The target is the transcription repressor NadR, from the Terrabacteria group.

Target sequence: MSAGSGDARREKIMGALRGSESPLSGAALAERCGVSRQVVVTDIALLRTRGEKIVSTNRGYVLIADGPPPRPARLFKCRHTAEQTVDELTCVVDLGGCVEDVFVNHRVYGKVSSELGISSRRDVERFMAELASGVSAPLMEVTSGYHFHHVSAGSEEALDEVERALSERGYLAEPTDYEAATFS

Starting minibinder: SDEELFAEQLRLYEELKRIREEKISTHWAARMILQMFEHAAEIYRRDGSVYLEPHEELLRRAREMQAELEAQ

Co-folded model of the target and the binder:
């Protein structure tokens, strides 16, 4: 069993893409491999056929690693009325945030939580329909309206905007030192 | 008695887990109530104590949730 020179060349292309933090042009790959640009184009097509996630950009080729990149996330302690919940959630998603979860620190039962994944106004509407069922509002009232969210966004700047928007609305509360250390 | 209250909690907990499992898995408050049941059971198992006011309220809310899920 023998590997063709094309197989070795394709592995060299993969090594170059893995080792680069920036796009590599077809010309750069061709030079590294000692072949024409057209051979590189064919090699990229074959690699894509194998399932390699290679994206063409106007600056060159980029290998996308498996798994999502981590998004910045931030813990917010919140307090507001049940009627203000739609405004809280909508301002987050409108600024490009995702409300990843909700949890409360109940004085008897401890931490109880649920994943939410609210990232659109449609998700807000679905959540509000569940909240209107009547069971959820008394649960939030047991903690005097205090609850926590992890919010993720595409950038720290987006999270700064979310924080500012929630603060201007009066929905933020200061976590205790224990809460900040325990829940972040 | 505390033993009777604890036994009632366990029966309701299991009933909630079985009822409309898809609805429970997507309904955030139901998941939180089930966690409160689990924590209350651990407190009872460890200490032998039931904190009557919060536990009675938890049972009341769980019955309301069960009724709501069954109505859907």
């Amino acid at each position: 069993m023998s590997a063709g020179s094309g197989d070795a060349r394709r592995e060299k292309i993969m090594g170059a893409l893995r080792g680069s933090e920036s796009p590599l042009s077809g010309a750069a790959l061709a030079e590294r491999c000692g072949v024409s640009r057209q051979v590189v184009v064919t090699d990229i097509a074959l690699l894509r056929t194998r399932g390699e996630k290679i994206v063409s950009t106007n600056r060159g080729y980029v290998l996308i690693a498996d798994g999502p990149p981590p998004r910045p996330a931030r813990l917010f302690k919140c307090r507001h009325t049940a009627e203000q919940t739609v405004d809280e959630l909508t301002c987050v998603v409108d600024l490009g945030g995702c409300v990843e979860d909700v949890f409360v620190n109940h004085r008897v039962y401890g931490k109880v939580s649920s994943e939410l994944g609210i990232s659109s106004r449609r998700d807000v509407e679905r959540f509000m329909a569940e909240l209107a069922s009547g069971v959820s509002a008394p649960l939030m009232e047991v903690t005097s309206g205090y609850h926590f969210h992890h919010v993720s966004a595409g950038s720290e700047e987006a999270l700064d905007e979310v924080e500012r928007a929630l603060s201007e609305r009066g929905y933020l509360a200061e976590p205790t030192d224990y809460e900040a250390a325990t829940f972040s | 008695s505390d033993e009777e209250l604890f036994a009632e909690q366990l029966r309701l907990y299991e009933e909630l887990k079985r009822i409309r499992e898809e609805k429970i898995s997507t309904h955030w408050a139901a998941r939180m109530i089930l966690q409160m049941f689990e924590h209350a059971a651990e407190i009872y198992r460890r200490d032998g104590s039931v904190y009557l006011e919060p536990h009675e309220e938890l049972l009341r809310r769980a019955r309301e949730m069960q009724a709501e899920l069954e109505a859907q």

Every structure and outcome here is a computed prediction about the interface, and none is a laboratory measurement.

## T26A and Y44F

What happens to binding of NadR when the binder carries T26A and Y44F?

Binding is predicted to improve. In the binder's loop, T26 only grazes the target's E130, whereas the smaller A26 settles against it. Hydrogen bonds also appear from binder S25 to target E130 and from binder E8 to target Y109. Position 44, in helix 2, has no lasting contact as tyrosine or phenylalanine. A closer fit of the loop may explain the gain, but neither mutation is tested alone. This variant becomes the template, the best design so far, on which further mutations are made.

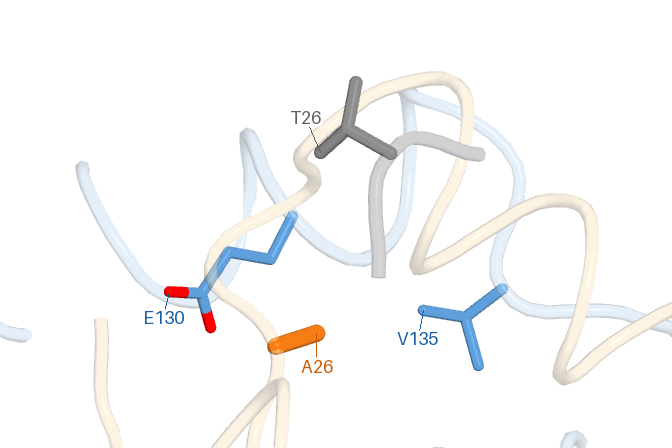
T26A near target E130 and V135, with the old binder laid onto the new pose, the old side chain in gray, the new one in orange and target residues in blue. Dashes in these pictures mark polar contacts in a single prediction; some don't hold up in repeat predictions, and the text doesn't count them.

## M32F and H39W

How do M32F and H39W alter the way the binder recognises the target?

Predicted recognition worsens sharply, and the template stays. In binder helix 2, M32 lies against target V112, S113, S114, L139 and V142, while H39 rests on target Y109 and hydrogen-bonds to the backbone of Y109 and K111. The variant cannot be placed reliably on NadR. Bulky, rigid rings may fit these sites poorly, though either mutation could be responsible.

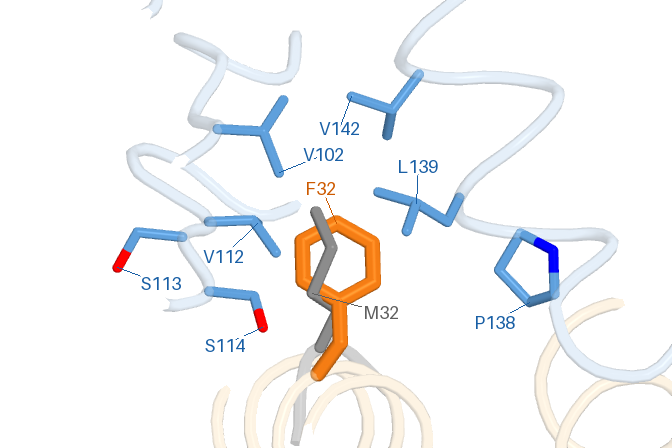
M32F with target V102, V112, S113, S114, P138, L139 and V142.

## H39F and I43F

Were the binder to carry H39F and I43F, how would it fare relative to the template?

It is expected to fare far worse, so both mutations are dropped. Phenylalanine at 39 cannot make histidine's side-chain hydrogen bonds to the target backbone. A turn further along helix 2, another ring replaces I43, which leans on target V108. Lost hydrogen bonds and crowding are both plausible causes, but no dependable bound structure emerges to distinguish them.

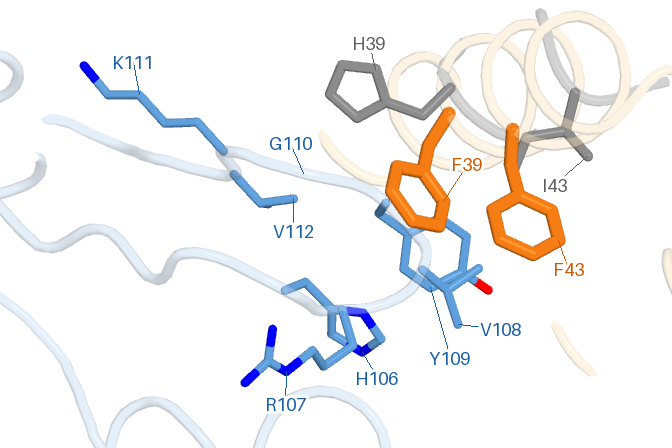
H39F and I43F, laid onto the earlier design's pose, beside target residues H106 through V112.

## Q35M

What happens to binding when the binder carries Q35M?

Modelled binding deteriorates greatly, and the template is unchanged. Q35, in binder helix 2, lies against target V112 and hydrogen-bonds to the backbone of S113. Methionine has similar reach but no amide, and the variant finds no convincing position on the target. This suggests that the site needs a polar partner for its backbone as well as nonpolar contact.

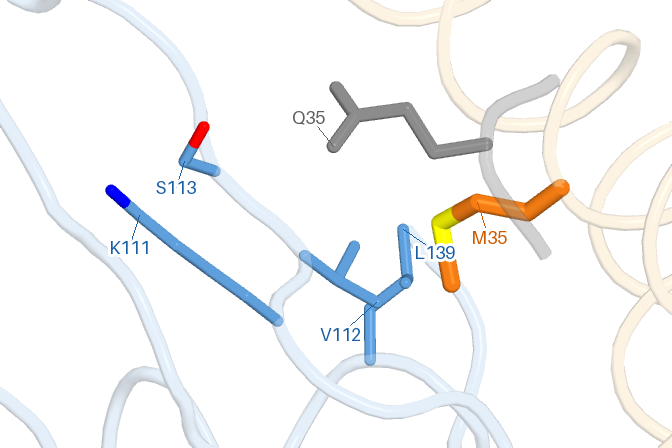
Q35M, laid onto the earlier design's pose, with target K111, V112, S113 and L139.

## H39S

How does H39S alter recognition of the target?

Recognition is predicted to improve, and this variant becomes the template. Like histidine, S39 in binder helix 2 touches target Y109 and hydrogen-bonds to its backbone. The bond to the target's K111 backbone disappears, as does the contact of binder L12 with target P138, so the contacts alone do not explain the gain. A small hydroxyl side chain may simply reach Y109 with less crowding than a ring.

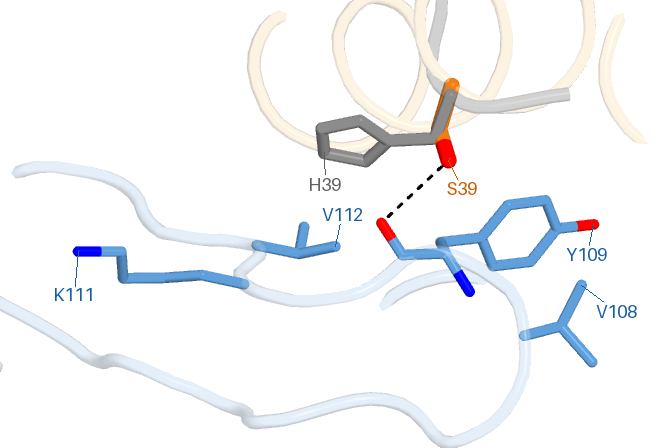
H39S with target V108, Y109, K111 and V112.

## Q35S and I43V

With Q35S and I43V, how would the binder compare with the template?

The prediction is far worse, and neither helix 2 mutation is kept. Binder S35 still hydrogen-bonds to the backbone of target S113 but loses glutamine's contact with V112. Binder I43 only brushes target V108, and V43 does the same to V108 and Y109.

Other contacts shift too. Binder R18 loses its bonds to the backbone of target S133 and G134, and binder W28 trades its bond to target E130 for one to the L116 backbone. Binder I24 and H27 gain contacts with target V135 and E130, respectively. Glutamine's length may matter alongside its polarity, although I43V could share the blame.

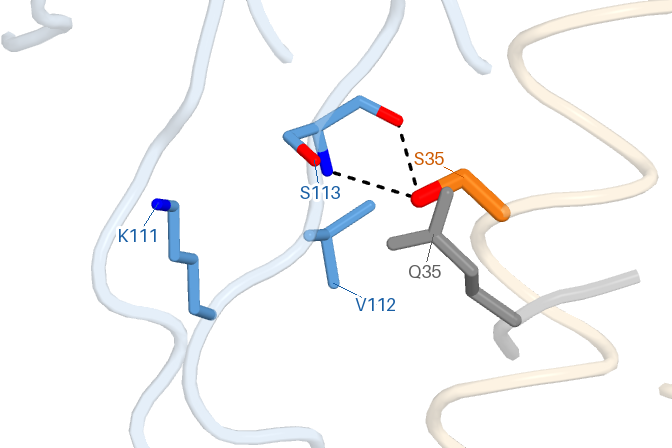
Q35S with target K111, V112 and S113.

## S39T and I43V

What becomes of binding when the binder carries S39T and I43V?

Binding is predicted to deteriorate, so the template stands. In binder helix 2, T39 keeps serine's contact with target Y109 and the bond to its backbone. V43 loses isoleucine's light touch on target V108, while binder I24 gains contact with target S133. These small shifts do not clearly explain the decline, which could reflect threonine's extra methyl group, the shorter valine or both.

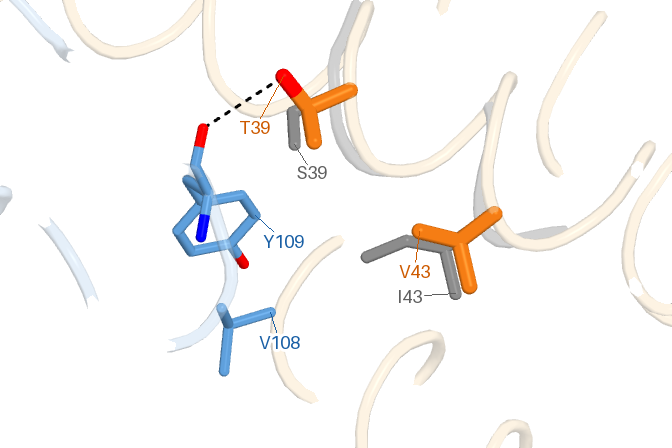
S39T and I43V with target V108 and Y109.

## M32Y

How does M32Y change the way the binder recognises NadR?

Computed recognition becomes much worse, and methionine stays. From binder helix 2, M32 nestles among target V112, S113, S114, P138 and L139. With tyrosine there is no trustworthy bound arrangement. This largely nonpolar patch seems to suit a flexible chain better than a rigid ring with a hydroxyl, a reading consistent with the earlier variant containing M32F.

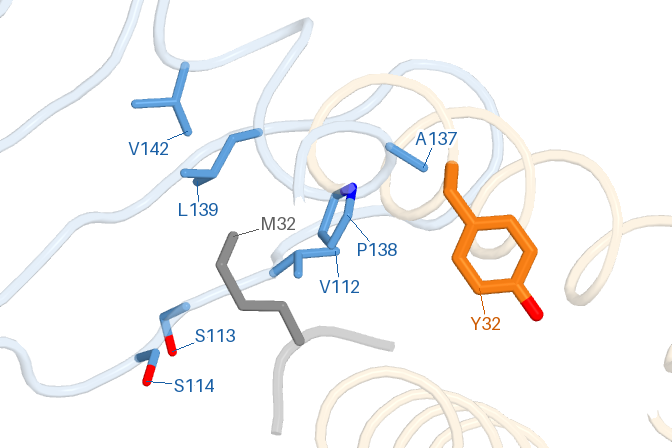
M32Y, laid onto the earlier design's pose, with target V112, S113, S114, A137, P138, L139 and V142.

## F6E and Q35N

Were the binder to carry F6E and Q35N, how would it fare against the target?

It is predicted to do far worse than the template, which is retained. Binder F6, in helix 1, has no persistent target contact, whereas Q35 reaches target V112 and the S113 backbone. The variant's placement is too uncertain to give contacts. Asparagine keeps the amide but is one carbon shorter, so it may fall short of its partners. Replacing nonpolar F6 with a charge could also disturb the binder's own fold.

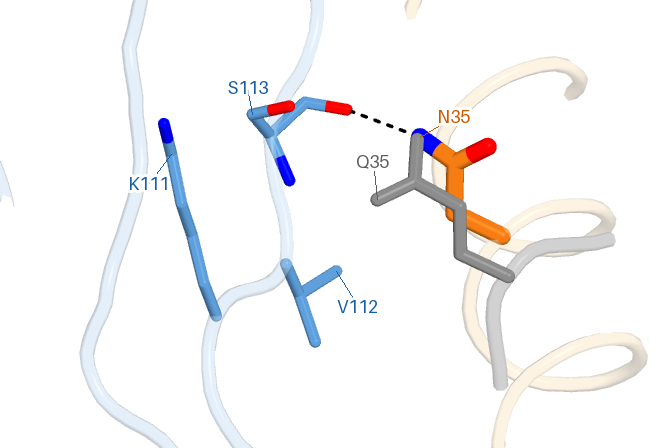
Q35N with target K111, V112 and S113.

## R18T

What does R18T do to binding of the target?

Predicted binding falls steeply, and the template keeps arginine. R18 extends from binder helix 1 to touch target G134 and hydrogen-bond to the backbone of S133 and G134. The threonine variant has no reliable docked position. Arginine's long chain ends in hydrogen-bond donors well suited to backbone carbonyls, and threonine probably cannot span the same distance.

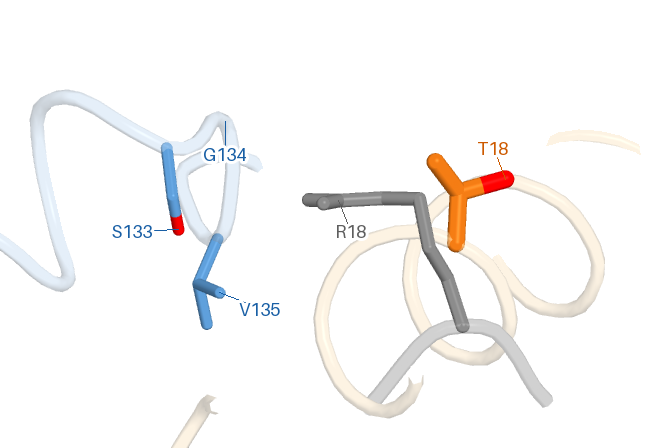
R18T, laid onto the earlier design's pose, with target S133, G134 and V135.

## F37L and D47E

How do F37L and D47E affect recognition of the target?

Modelled recognition improves, and both mutations enter the template. Neither helix 2 position holds a contact with NadR before or after. Elsewhere, binder L12 regains target P138 and binder L5 leaves target Y109. The contacts offer no direct explanation. An adjustment within the binder is possible, since leucine and glutamate both favor helices, but their effects cannot be separated.

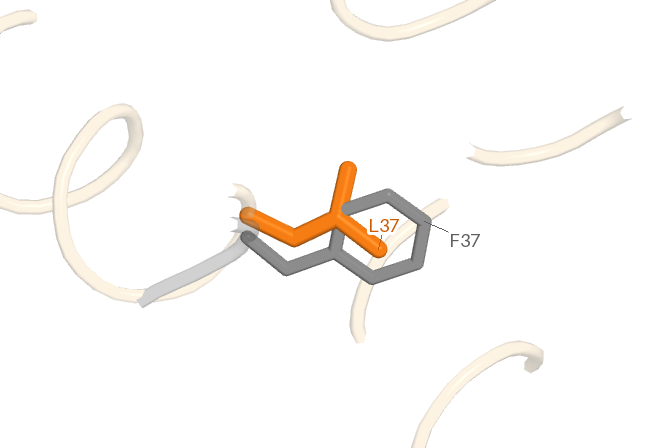
F37L, with no target residue close enough to be drawn.

## I24K and P54R

How would a binder with I24K and P54R fare relative to the template?

It is expected to be about on par, so the template remains. In the binder's loop, I24 rests on target V135, whereas K24 lies against S133. Position 54, in helix 3, makes no sustained contact with either side chain. The loop appears able to trade a nonpolar neighbor for a polar one at little cost.

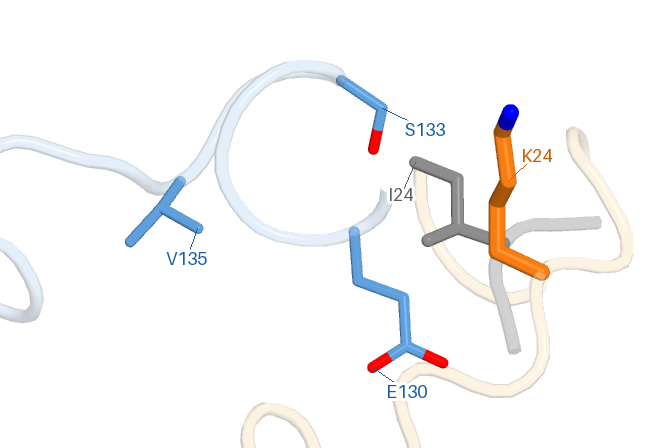
I24K with target E130, S133 and V135.

## E15I and A26H

What happens to binding with E15I and A26H in the binder?

Binding is predicted to weaken, and both are set aside. Position 15, in binder helix 1, touches target P138 either way. In the loop, A26 sits against target E130 and V135. H26 keeps E130 and hydrogen-bonds to its backbone and to S133, but gives up V135.

Binder R18 and E22 now meet target V135, while binder W28 moves from V135 to S136. Binder L12 loses target P138, and binder R31 loses its bond to target S114. The new hydrogen bonds may not repay this rearrangement, though neither mutation is isolated.

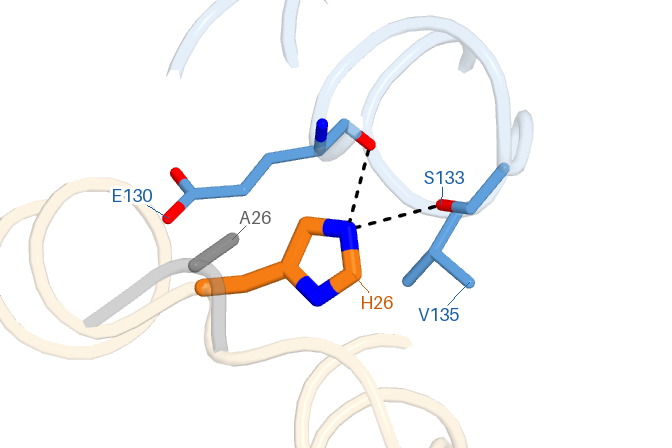
A26H near target E130, S133 and V135, with the old binder laid onto the new pose.

## H55Q and Q66M

How do H55Q and Q66M alter the binder's recognition of NadR?

Predicted recognition is essentially unchanged, and neither is adopted. Both positions lie in binder helix 3, without stable target contacts in template or variant. Binder L5 regains target Y109 while binder R31 loses its bond to target S114, changes that may be minor or may offset each other.

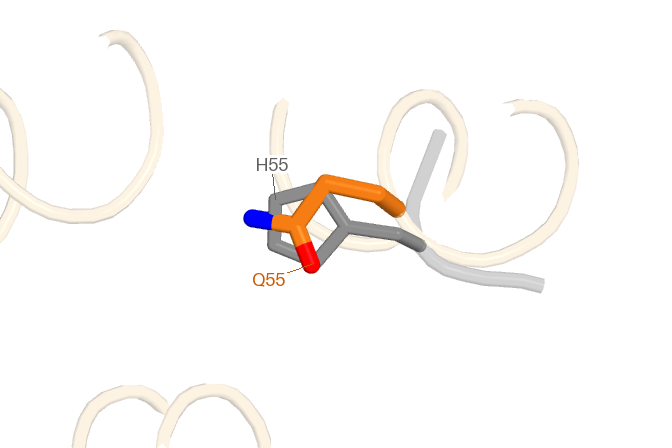
H55Q, with no target residue near enough to show.

## E4A and E21D

Were the binder to carry E4A and E21D, how would it compare with the template?

The prediction puts it about level, and the template stays. Neither helix 1 position engages NadR steadily before or after. Removing one acidic side chain and shortening another seems to matter little away from the contact surface.

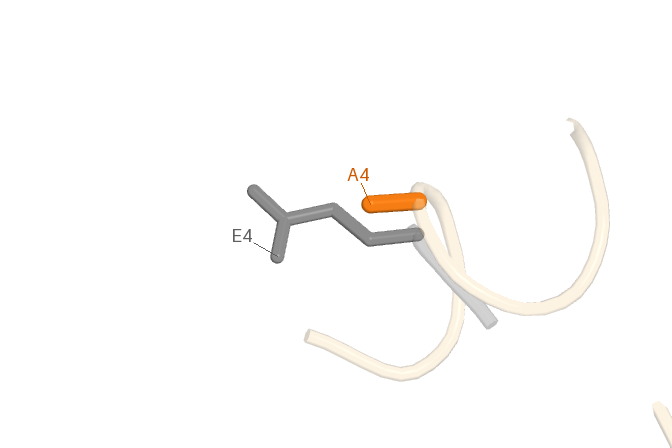
E4A, with no target residue close enough to appear.

## E4A and I24K

What happens to binding when E4A is paired with I24K?

Binding is expected to stay level, so neither is carried forward. Position 4, in binder helix 1, again has no regular target partner. In the loop, K24 gives up isoleucine's contact with target V135 and only skims S133. Together with the other I24K variant, this suggests that the contact from position 24 is dispensable.

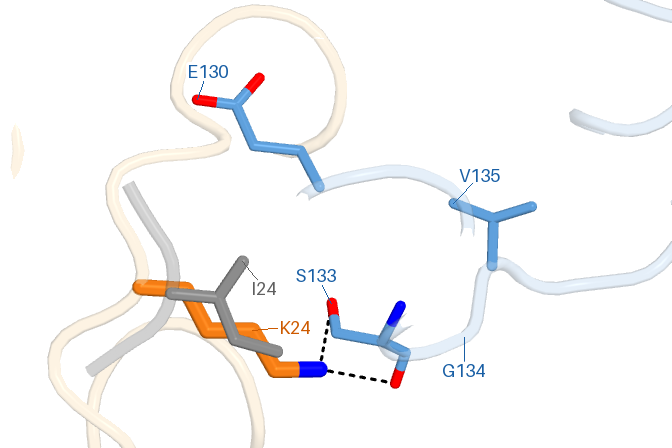
I24K with target E130, S133, G134 and V135.

## The final design

Which design comes out best?

The template carrying T26A, F37L, H39S, Y44F and D47E does. It is predicted to bind far better than the starting design, and its interface is modelled with confidence.

Final sequence: SDEELFAEQLRLYEELKRIREEKISAHWAARMILQMLESAAEIFRREGSVYLEPHEELLRRAREMQAELEAQ

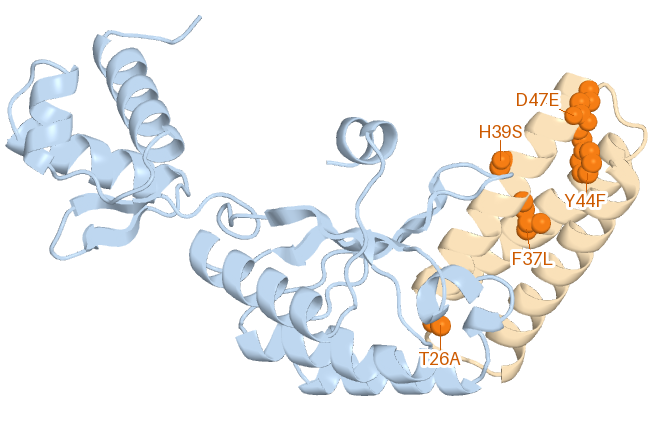
The whole final complex, with the target in pale blue, the binder in pale orange and side chains that differ from the start as orange spheres.

What does NadR want from a binder?

The predictions favor an interface built on binder helix 2. Position 32 suits a flexible, nonpolar methionine against target V112, L139 and V142. Position 35 suits glutamine, which both touches target V112 and bonds to the S113 backbone. Position 39 does best with a small, polar serine at target Y109. Binder W28 and M36, neither of them varied, add nonpolar contact, W28 around target L116, F127 and L131, and M36 around Y109, V112 and L139.

Beyond that helix, the predictions favor a small residue at binder position 26, beside target E130 and V135, although that evidence comes from paired mutations. They also favor arginine over threonine at 18, even though R18 is not among the final design's steady contacts. Binder positions 4, 21, 24, 54, 55 and 66 tolerate the changes tried. The predictions argue against aromatic rings at 32, against shortening Q35 or removing its amide, and, less certainly, against bulky rings at 39 or replacing I43 with valine or phenylalanine.